Designing a nanobody against a family 5 glycosyl hydrolase

This site mixes greasy side chains, charges of both signs and exposed strand backbone, so a binder has to cover the nonpolar surface without stranding polar groups. The target is annotated as a family 5 glycosyl hydrolase from unclassified Alphaproteobacteria, and the sequence may be just one domain. Every structure here is a model, and every verdict on binding is predicted from it rather than measured.

Target: MVTNGVTLQGLDKQTARVFIIDAAIGQSIEFGNLKIIVRHCEKAPLADRQESMAFLTITEEKSKGSPENLFAGWMFASSPALSALDHPIYDVWVKECKTIKSP

Starting nanobody: QVQLVESGGGLVQAGDSLRVSCAGSGFTFSSYDLGWFRQAPGKEREFVASILTAGFKIYADSVRGRFTISRDNAESMMYLQMNSLKPEDTAVYYCAADLGDRSGRGTRNYFEYWGQGTQVTVSS

Modelled complex:
């Protein structure tokens, strides 16, 4: 089931703070010098539970030059370590694909 | 009592820039997640951008790269800098506030407090 929203979970390694962010597909999430866009999110059956899988891009803004692509690919909620972002300050992974109602 | 007052709307031409502002009073500004929404005639109100107490900024797909949200907690002000304006950006822009929670949520289904709106009109 394709969804219109996503819940991401992340860690700021400098402060040890865990954060959770809900966003709609296509929205831009910015924090620090990172920009995250979830392009697709889908729930599918996996054994006795639902799997959430998301395609997302993560870029890092630089003071000069083009933004650096840090991640472009699929993340799976059940397997966060397999596709985790490799960044010295931040970790980001998909927690759940979800339906977000309009305001 | 909580009050939110928008200002800075106006008539501009396509490609122009405009900054709208939201002044908050009657609450601890730094404790609130803040957002901008807009409503064009005959359309449902839509999310534009939000800025959370944790410092995250969330933008709708239709405005990313063109709009920048910011806040000044010391002056109890929120801003939306709108660049490269298009006729489809024409709408009443509303600021909104809701008590920040510990999860740092992005797009929200509900904001508790709303301003009265400021008109932005972009002519072609």

Numbering is sequential along each chain, not by an antibody scheme. Changes are always in the binder, and each variant is compared with the parent, the best design so far.

1. The first variant is p.Lys57Thr/p.Ile58Tyr/p.Glu112Phe. In CDR2, Lys57 pairs backbones with target Glu30 and Ile58 rests on target Gln27 and Ile29, while Glu112 in CDR3 has no lasting contact. The combination is computed to be very unfavorable. No reliable pose emerges; tyrosine may crowd the paired strands, but no change can be singled out.

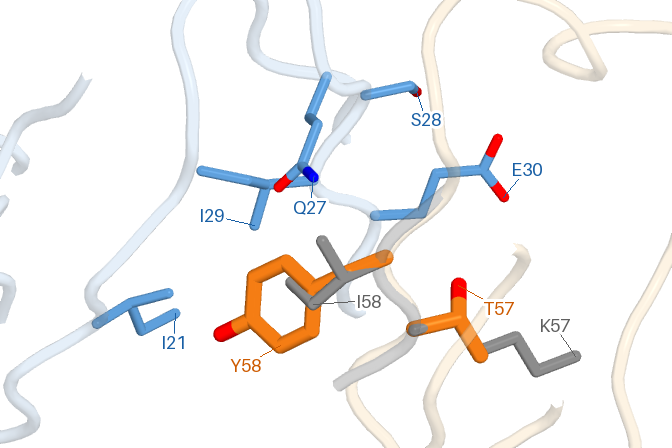
Changes p.Ile58Tyr/p.Lys57Thr overlaid on the parent's pose near target Gln27, Ile29 and Glu30, with old side chains gray, new ones orange and target residues blue. These views use one predicted model apiece and draw its polar contacts as dashes; the text counts only contacts that most of the models share.

2. In p.Tyr59Arg/p.Arg105Ala, CDR2 gives up a tyrosine that pairs backbones with target Ser28 and leans on Glu30, and CDR3 gives up a salt bridge to target Asp22. This is predicted to weaken binding. Arg59 keeps the backbone bond and forms a salt bridge with Glu30, but sits near target Lys35, and Ala105 only grazes Asp22. The new charge pair apparently cannot repay the losses and the repulsion.

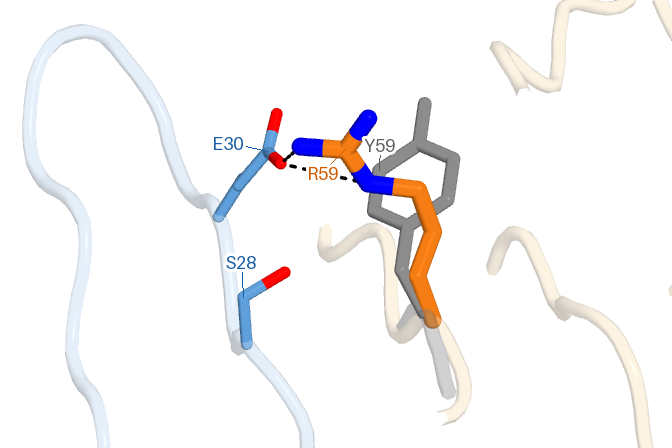
Change p.Tyr59Arg beside target Ser28 and Glu30.

3. Next, p.Tyr59Arg/p.Arg105Ser/p.Gly106Asn replaces the same residues plus Gly106, which brushes target Ile21 and Asp22. The variant is expected to be a weaker binder. Arg59 again lies between attractive Glu30 and repulsive Lys35, and the small polar replacements scarcely reach the target. Both variants alter 59 and 105 together, so the costs cannot be separated.

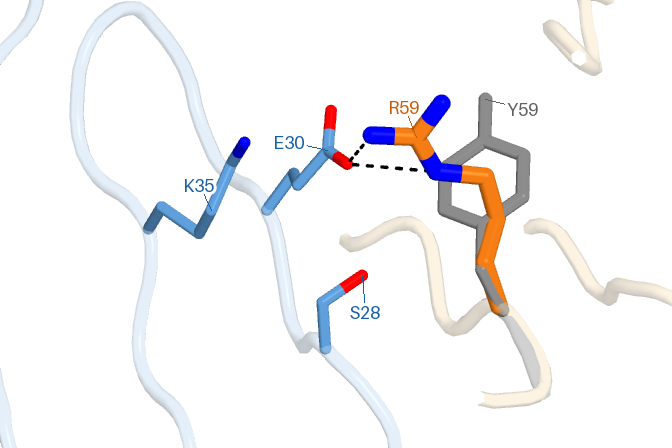
Change p.Tyr59Arg with target Ser28, Glu30 and Lys35.

4. With p.Lys57His/p.Tyr59Asn, the changes fall on the residues pairing backbones with target Glu30 and Ser28. They are predicted to be very harmful, and the model finds no trustworthy placement. Side chains can influence a backbone contact, and asparagine's low preference for strands may matter here.

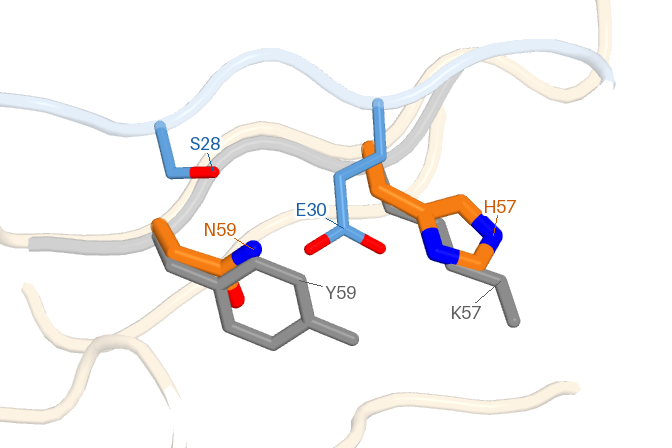
Changes p.Tyr59Asn/p.Lys57His overlaid on the parent's pose by target Ser28 and Glu30.

5. Variant p.Gly104Trp/p.Thr107Met enlarges CDR3 residues that lightly touch the target, Gly104 at Ile20 and Ile21, and Thr107 at Asp22 and Ala23. It is computed to be unfavorable. Neither newcomer holds a steady contact, so the added nonpolar bulk seems to find nowhere to settle.

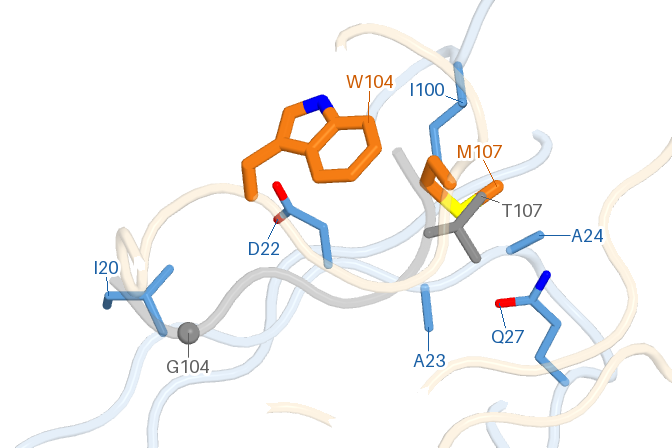
Changes p.Thr107Met/p.Gly104Trp near target Ile20, Asp22 and Ala23.

6. In p.Phe56Tyr/p.Lys57Leu/p.Arg108Thr, the outgoing Phe56 covers target Phe19, Ile21 and Phe31, Lys57 pairs with Glu30, and Arg108 has no regular partner. A much weaker binder is expected, with no dependable pose. Burying a hydroxyl in that greasy patch could be costly, though losing Lys57 is also a suspect.

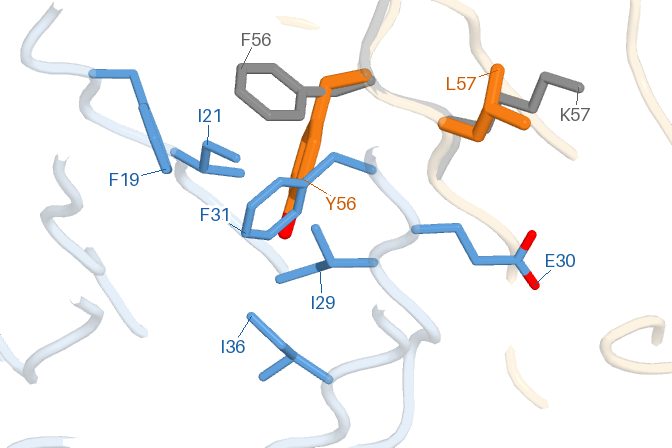
Changes p.Phe56Tyr/p.Lys57Leu overlaid on the parent's pose near target Phe19, Ile21, Glu30 and Phe31.

7. Variant p.Phe56Pro/p.Asn109Ser replaces the same ring, along with a CDR3 asparagine that lies against target Lys101 and hydrogen-bonds to its backbone. It is predicted to strengthen binding and becomes the parent. Pro56 covers only Ile21, but binder Ala54 now reaches Phe19 and Ile58 reaches Ile21. Ser109 keeps the hydrogen bond and meets target Pro103, while binder Arg105 is no longer close to target Lys98. A smaller residue at 56 may let the loop sit closer, though either change could be responsible.

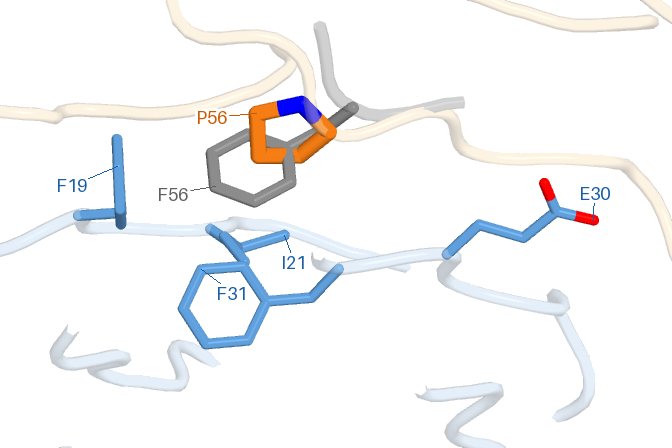
Change p.Phe56Pro with target Phe19, Ile21 and Phe31.

8. In this parent Ser103 skims target Ile20, and Ser109 engages target Lys101 and Pro103. Replacing them with p.Ser103Val/p.Ser109Asp is predicted to be harmless but no help, so the parent stays. Val103 packs against Ile20, while Asp109 loses the hydrogen bond and only brushes the target's tail. Gain and loss may cancel.

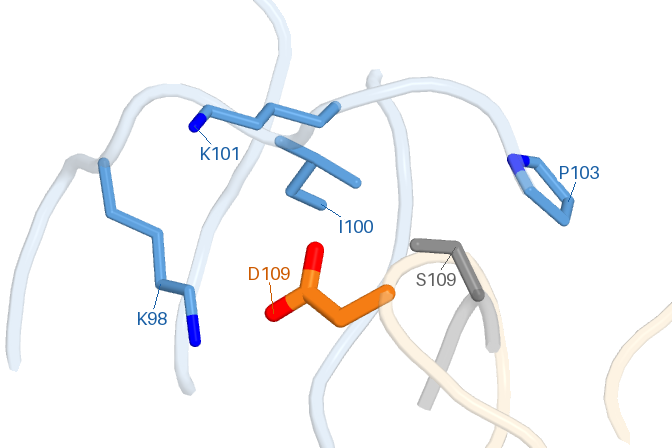
Change p.Ser109Asp near target Ile100, Lys101 and Pro103.

9. Then comes p.Ala54Leu/p.Pro56Ile/p.Arg105Gly. Ala54 sits on target Phe19 and Pro56 on Ile21, while Arg105 by now hardly touches Asp22. The set is computed to be favorable and is carried forward. Leu54 reaches target Arg17, and Ile56 spans Phe19, Ile21 and Phe31. Fuller nonpolar coverage is the likely gain, and Gly105, with little contact, probably costs little because the salt bridge is already gone.

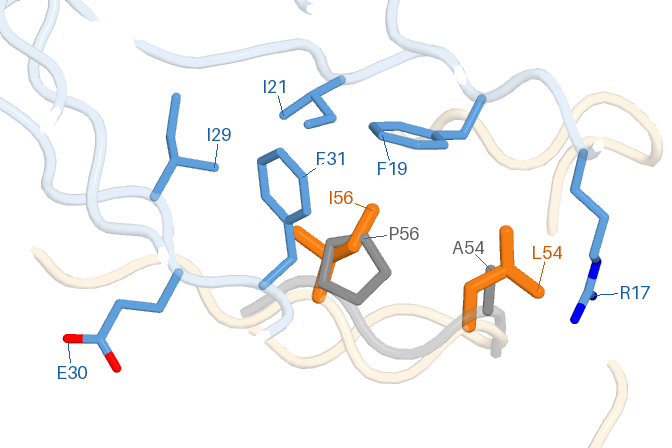
Changes p.Pro56Ile/p.Ala54Leu against target Arg17, Phe19, Ile21 and Phe31.

10. Variant p.Leu54Pro/p.Ile58Leu alters the residues lying on target Arg17 and on Gln27 and Ile29, respectively. Binding is predicted to weaken. Pro54 trades Arg17 for Phe19, and Leu58 keeps Ile29 but leaves Gln27 for Ile21 and Ala23. Contacts alone don't explain this; proline may strain the loop, or beta-branched isoleucine may suit the strand better.

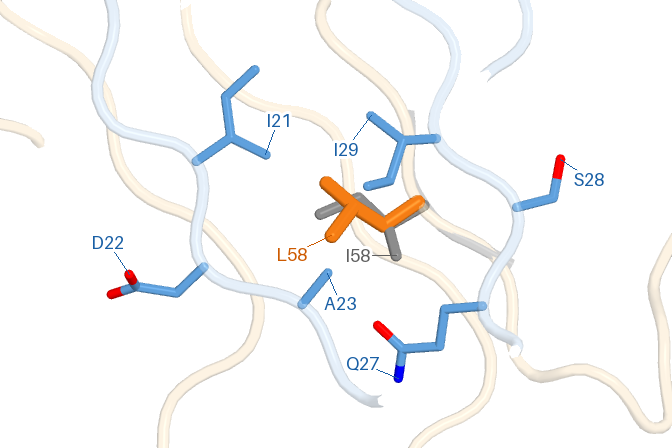
Change p.Ile58Leu among target Ile21, Ala23, Gln27 and Ile29.

11. In p.Gly55Thr/p.Ile58Lys/p.Gly105Leu, Ile58 changes again, with glycines that graze the target at Glu30 (position 55) and at Ile20 and Ile21 (position 105). This is predicted to be very harmful. Thr55 gains a backbone bond to target Gly32, Lys58 bonds to the backbone of Asp22 and rests on Ala23, and Leu105 contributes little contact. New hydrogen bonds probably cannot offset leaving Ile29 for a charged residue to cover, which Lys58 fails to do, although replacing the glycines may also hurt.

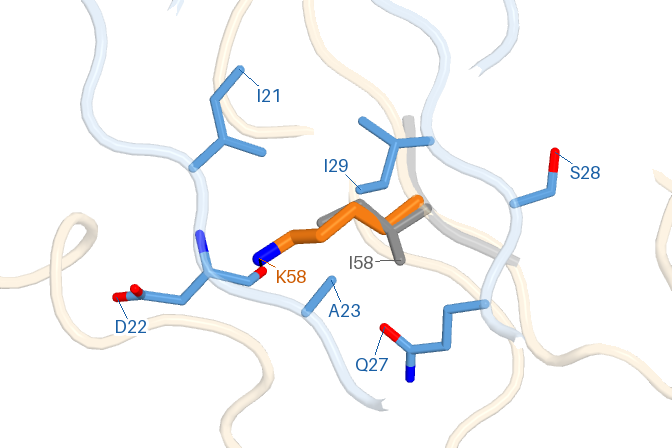
Change p.Ile58Lys near target Asp22, Ala23, Gln27 and Ile29.

12. Variant p.Lys57Arg/p.Arg108Ile changes the backbone partner of target Glu30 and an arginine just touching Asp22. Predicted binding is about the same, and the parent is kept. Arg57 preserves the pairing and adds a salt bridge to Glu30, and Ile108 meets target Pro103, but binder Ser109 slips off Lys101. Exposed salt bridges often yield little, which may apply here.

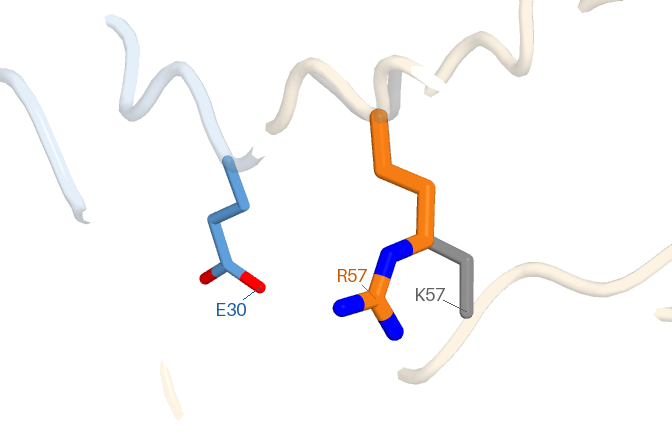
Change p.Lys57Arg beside target Glu30.

13. With p.Leu54Phe/p.Ser109Asp, the outgoing residues lie against target Arg17 and Lys101, respectively. The variant is expected to be a stronger binder and takes over as parent. Phe54 covers both Arg17 and Phe19, whereas Asp109 only brushes Lys101 and Ser102. Binder Thr107 gains target Ile100 as framework Phe37 loses Pro103. The ring, suited to both arginine and aromatic neighbors, is the plausible contributor, but it is not tested alone.

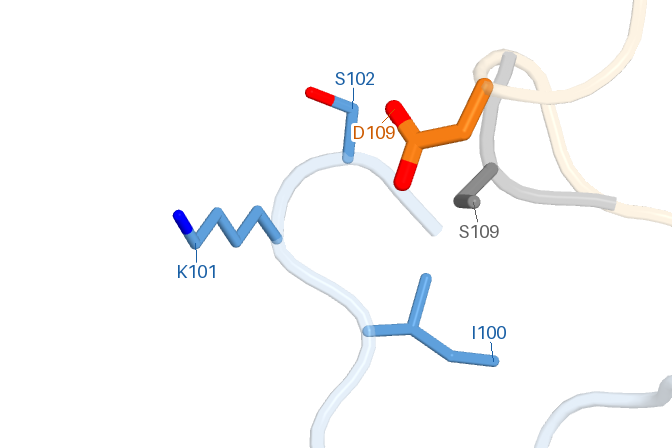
Change p.Ser109Asp near target Ile100, Lys101 and Ser102.

14. Variant p.Ile58Asp/p.Asp109Ser removes the isoleucine on target Gln27 and Ile29 and the aspartate skimming Lys101 and Ser102. It is computed to be strongly unfavorable, and no convincing complex forms. Earlier parents tolerate Ser109, so suspicion falls on putting a carboxylate against Ile29.

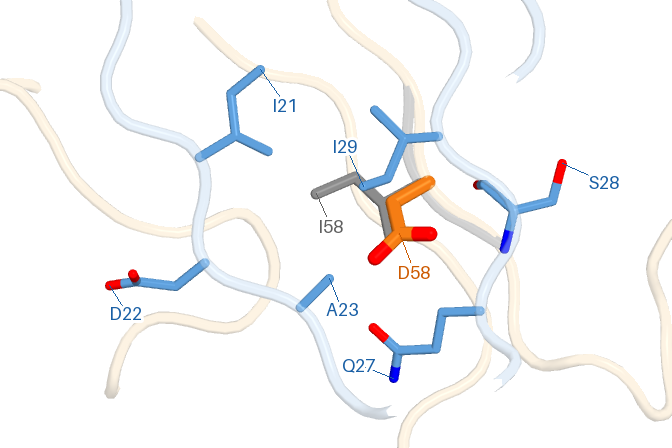
Change p.Ile58Asp overlaid on the parent's pose near target Gln27 and Ile29.

15. In p.Ile56Met/p.Arg108Lys, Ile56 starts on target Phe19, Ile21 and Phe31, and Arg108 now pairs backbones with target Ser102. The changes are predicted to be harmful. Met56 keeps the patch and adds Ile29, but Lys108 loses the pairing. That loss, or methionine's flexibility, may outweigh the extra reach.

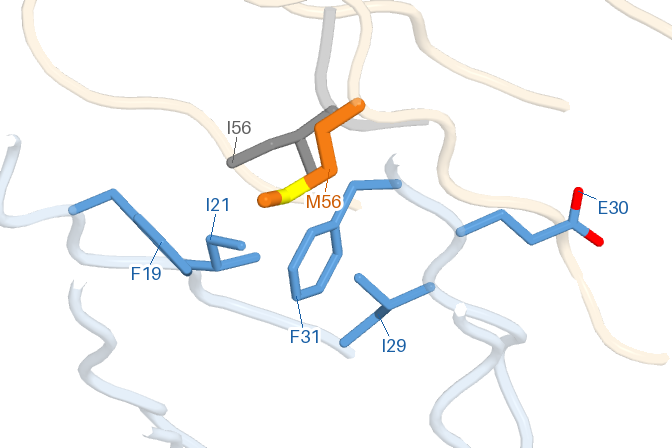
Change p.Ile56Met against target Phe19, Ile21, Ile29 and Phe31.

16. Variant p.Phe54Ala/p.Ile56Phe/p.Asp109Asn restores starting residues in place of the ring on target Arg17 and Phe19, the isoleucine on the greasy patch, and the aspartate near Lys101. Binding is predicted to weaken sharply. Phe56 covers the same patch, Asn109 lies on Lys101 and Ser102, and binder Phe37 regains Pro103. However, Ala54 loses steady contact and Ile58 leaves target Ile29, suggesting that CDR2 as a whole fits less well.

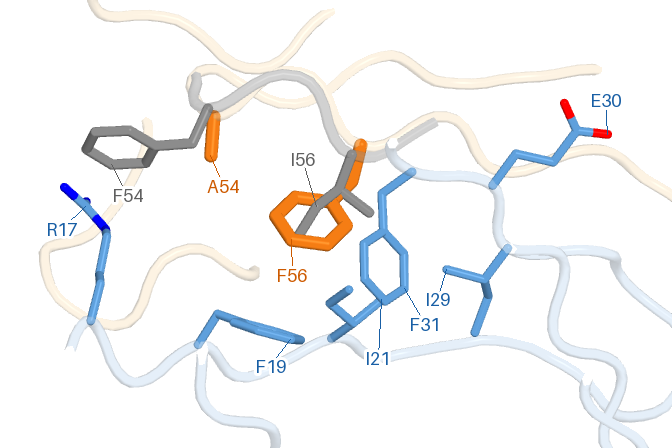
Changes p.Ile56Phe/p.Phe54Ala near target Arg17, Phe19, Ile21 and Phe31.

The best design is variant 13, which carries p.Ala54Phe/p.Phe56Ile/p.Arg105Gly/p.Asn109Asp relative to the start. It is expected to be a much stronger binder, and its interface is modelled with confidence.

Final nanobody: QVQLVESGGGLVQAGDSLRVSCAGSGFTFSSYDLGWFRQAPGKEREFVASILTFGIKIYADSVRGRFTISRDNAESMMYLQMNSLKPEDTAVYYCAADLGDRSGGGTRDYFEYWGQGTQVTVSS

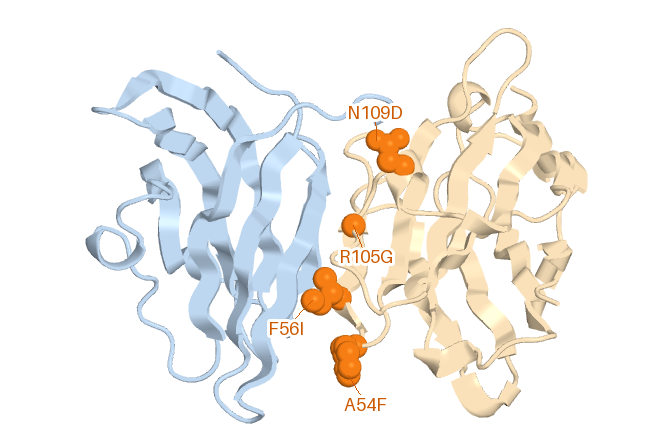
The whole final complex, with the target pale blue, the binder pale orange and side chains that differ from the start as orange spheres.

The predictions favor an interface built on CDR2, with binder positions 57 and 59 pairing backbones with target Glu30 and Ser28. Lysine or arginine suits 57, and tyrosine remains the choice at 59. Nonpolar side chains complete the fit: an aromatic at 54 over target Arg17 and Phe19, a compact isoleucine at 56 over Phe19, Ile21 and Phe31, and isoleucine at 58 on Gln27 and Ile29. Framework Phe47 and Arg64 flank this core. CDR3 adds support, with Ser103 on target Ile20, Gly106 bonding to Gln27, Thr107 on Ile100 and Arg108 pairing with Ser102, while 109 tolerates several small polar residues.

Since changes always come in groups, the warnings are inferences. The models argue against charge at 58, against bulk at 104 and 107, and against giving up established packing just to gain a salt bridge or hydrogen bond.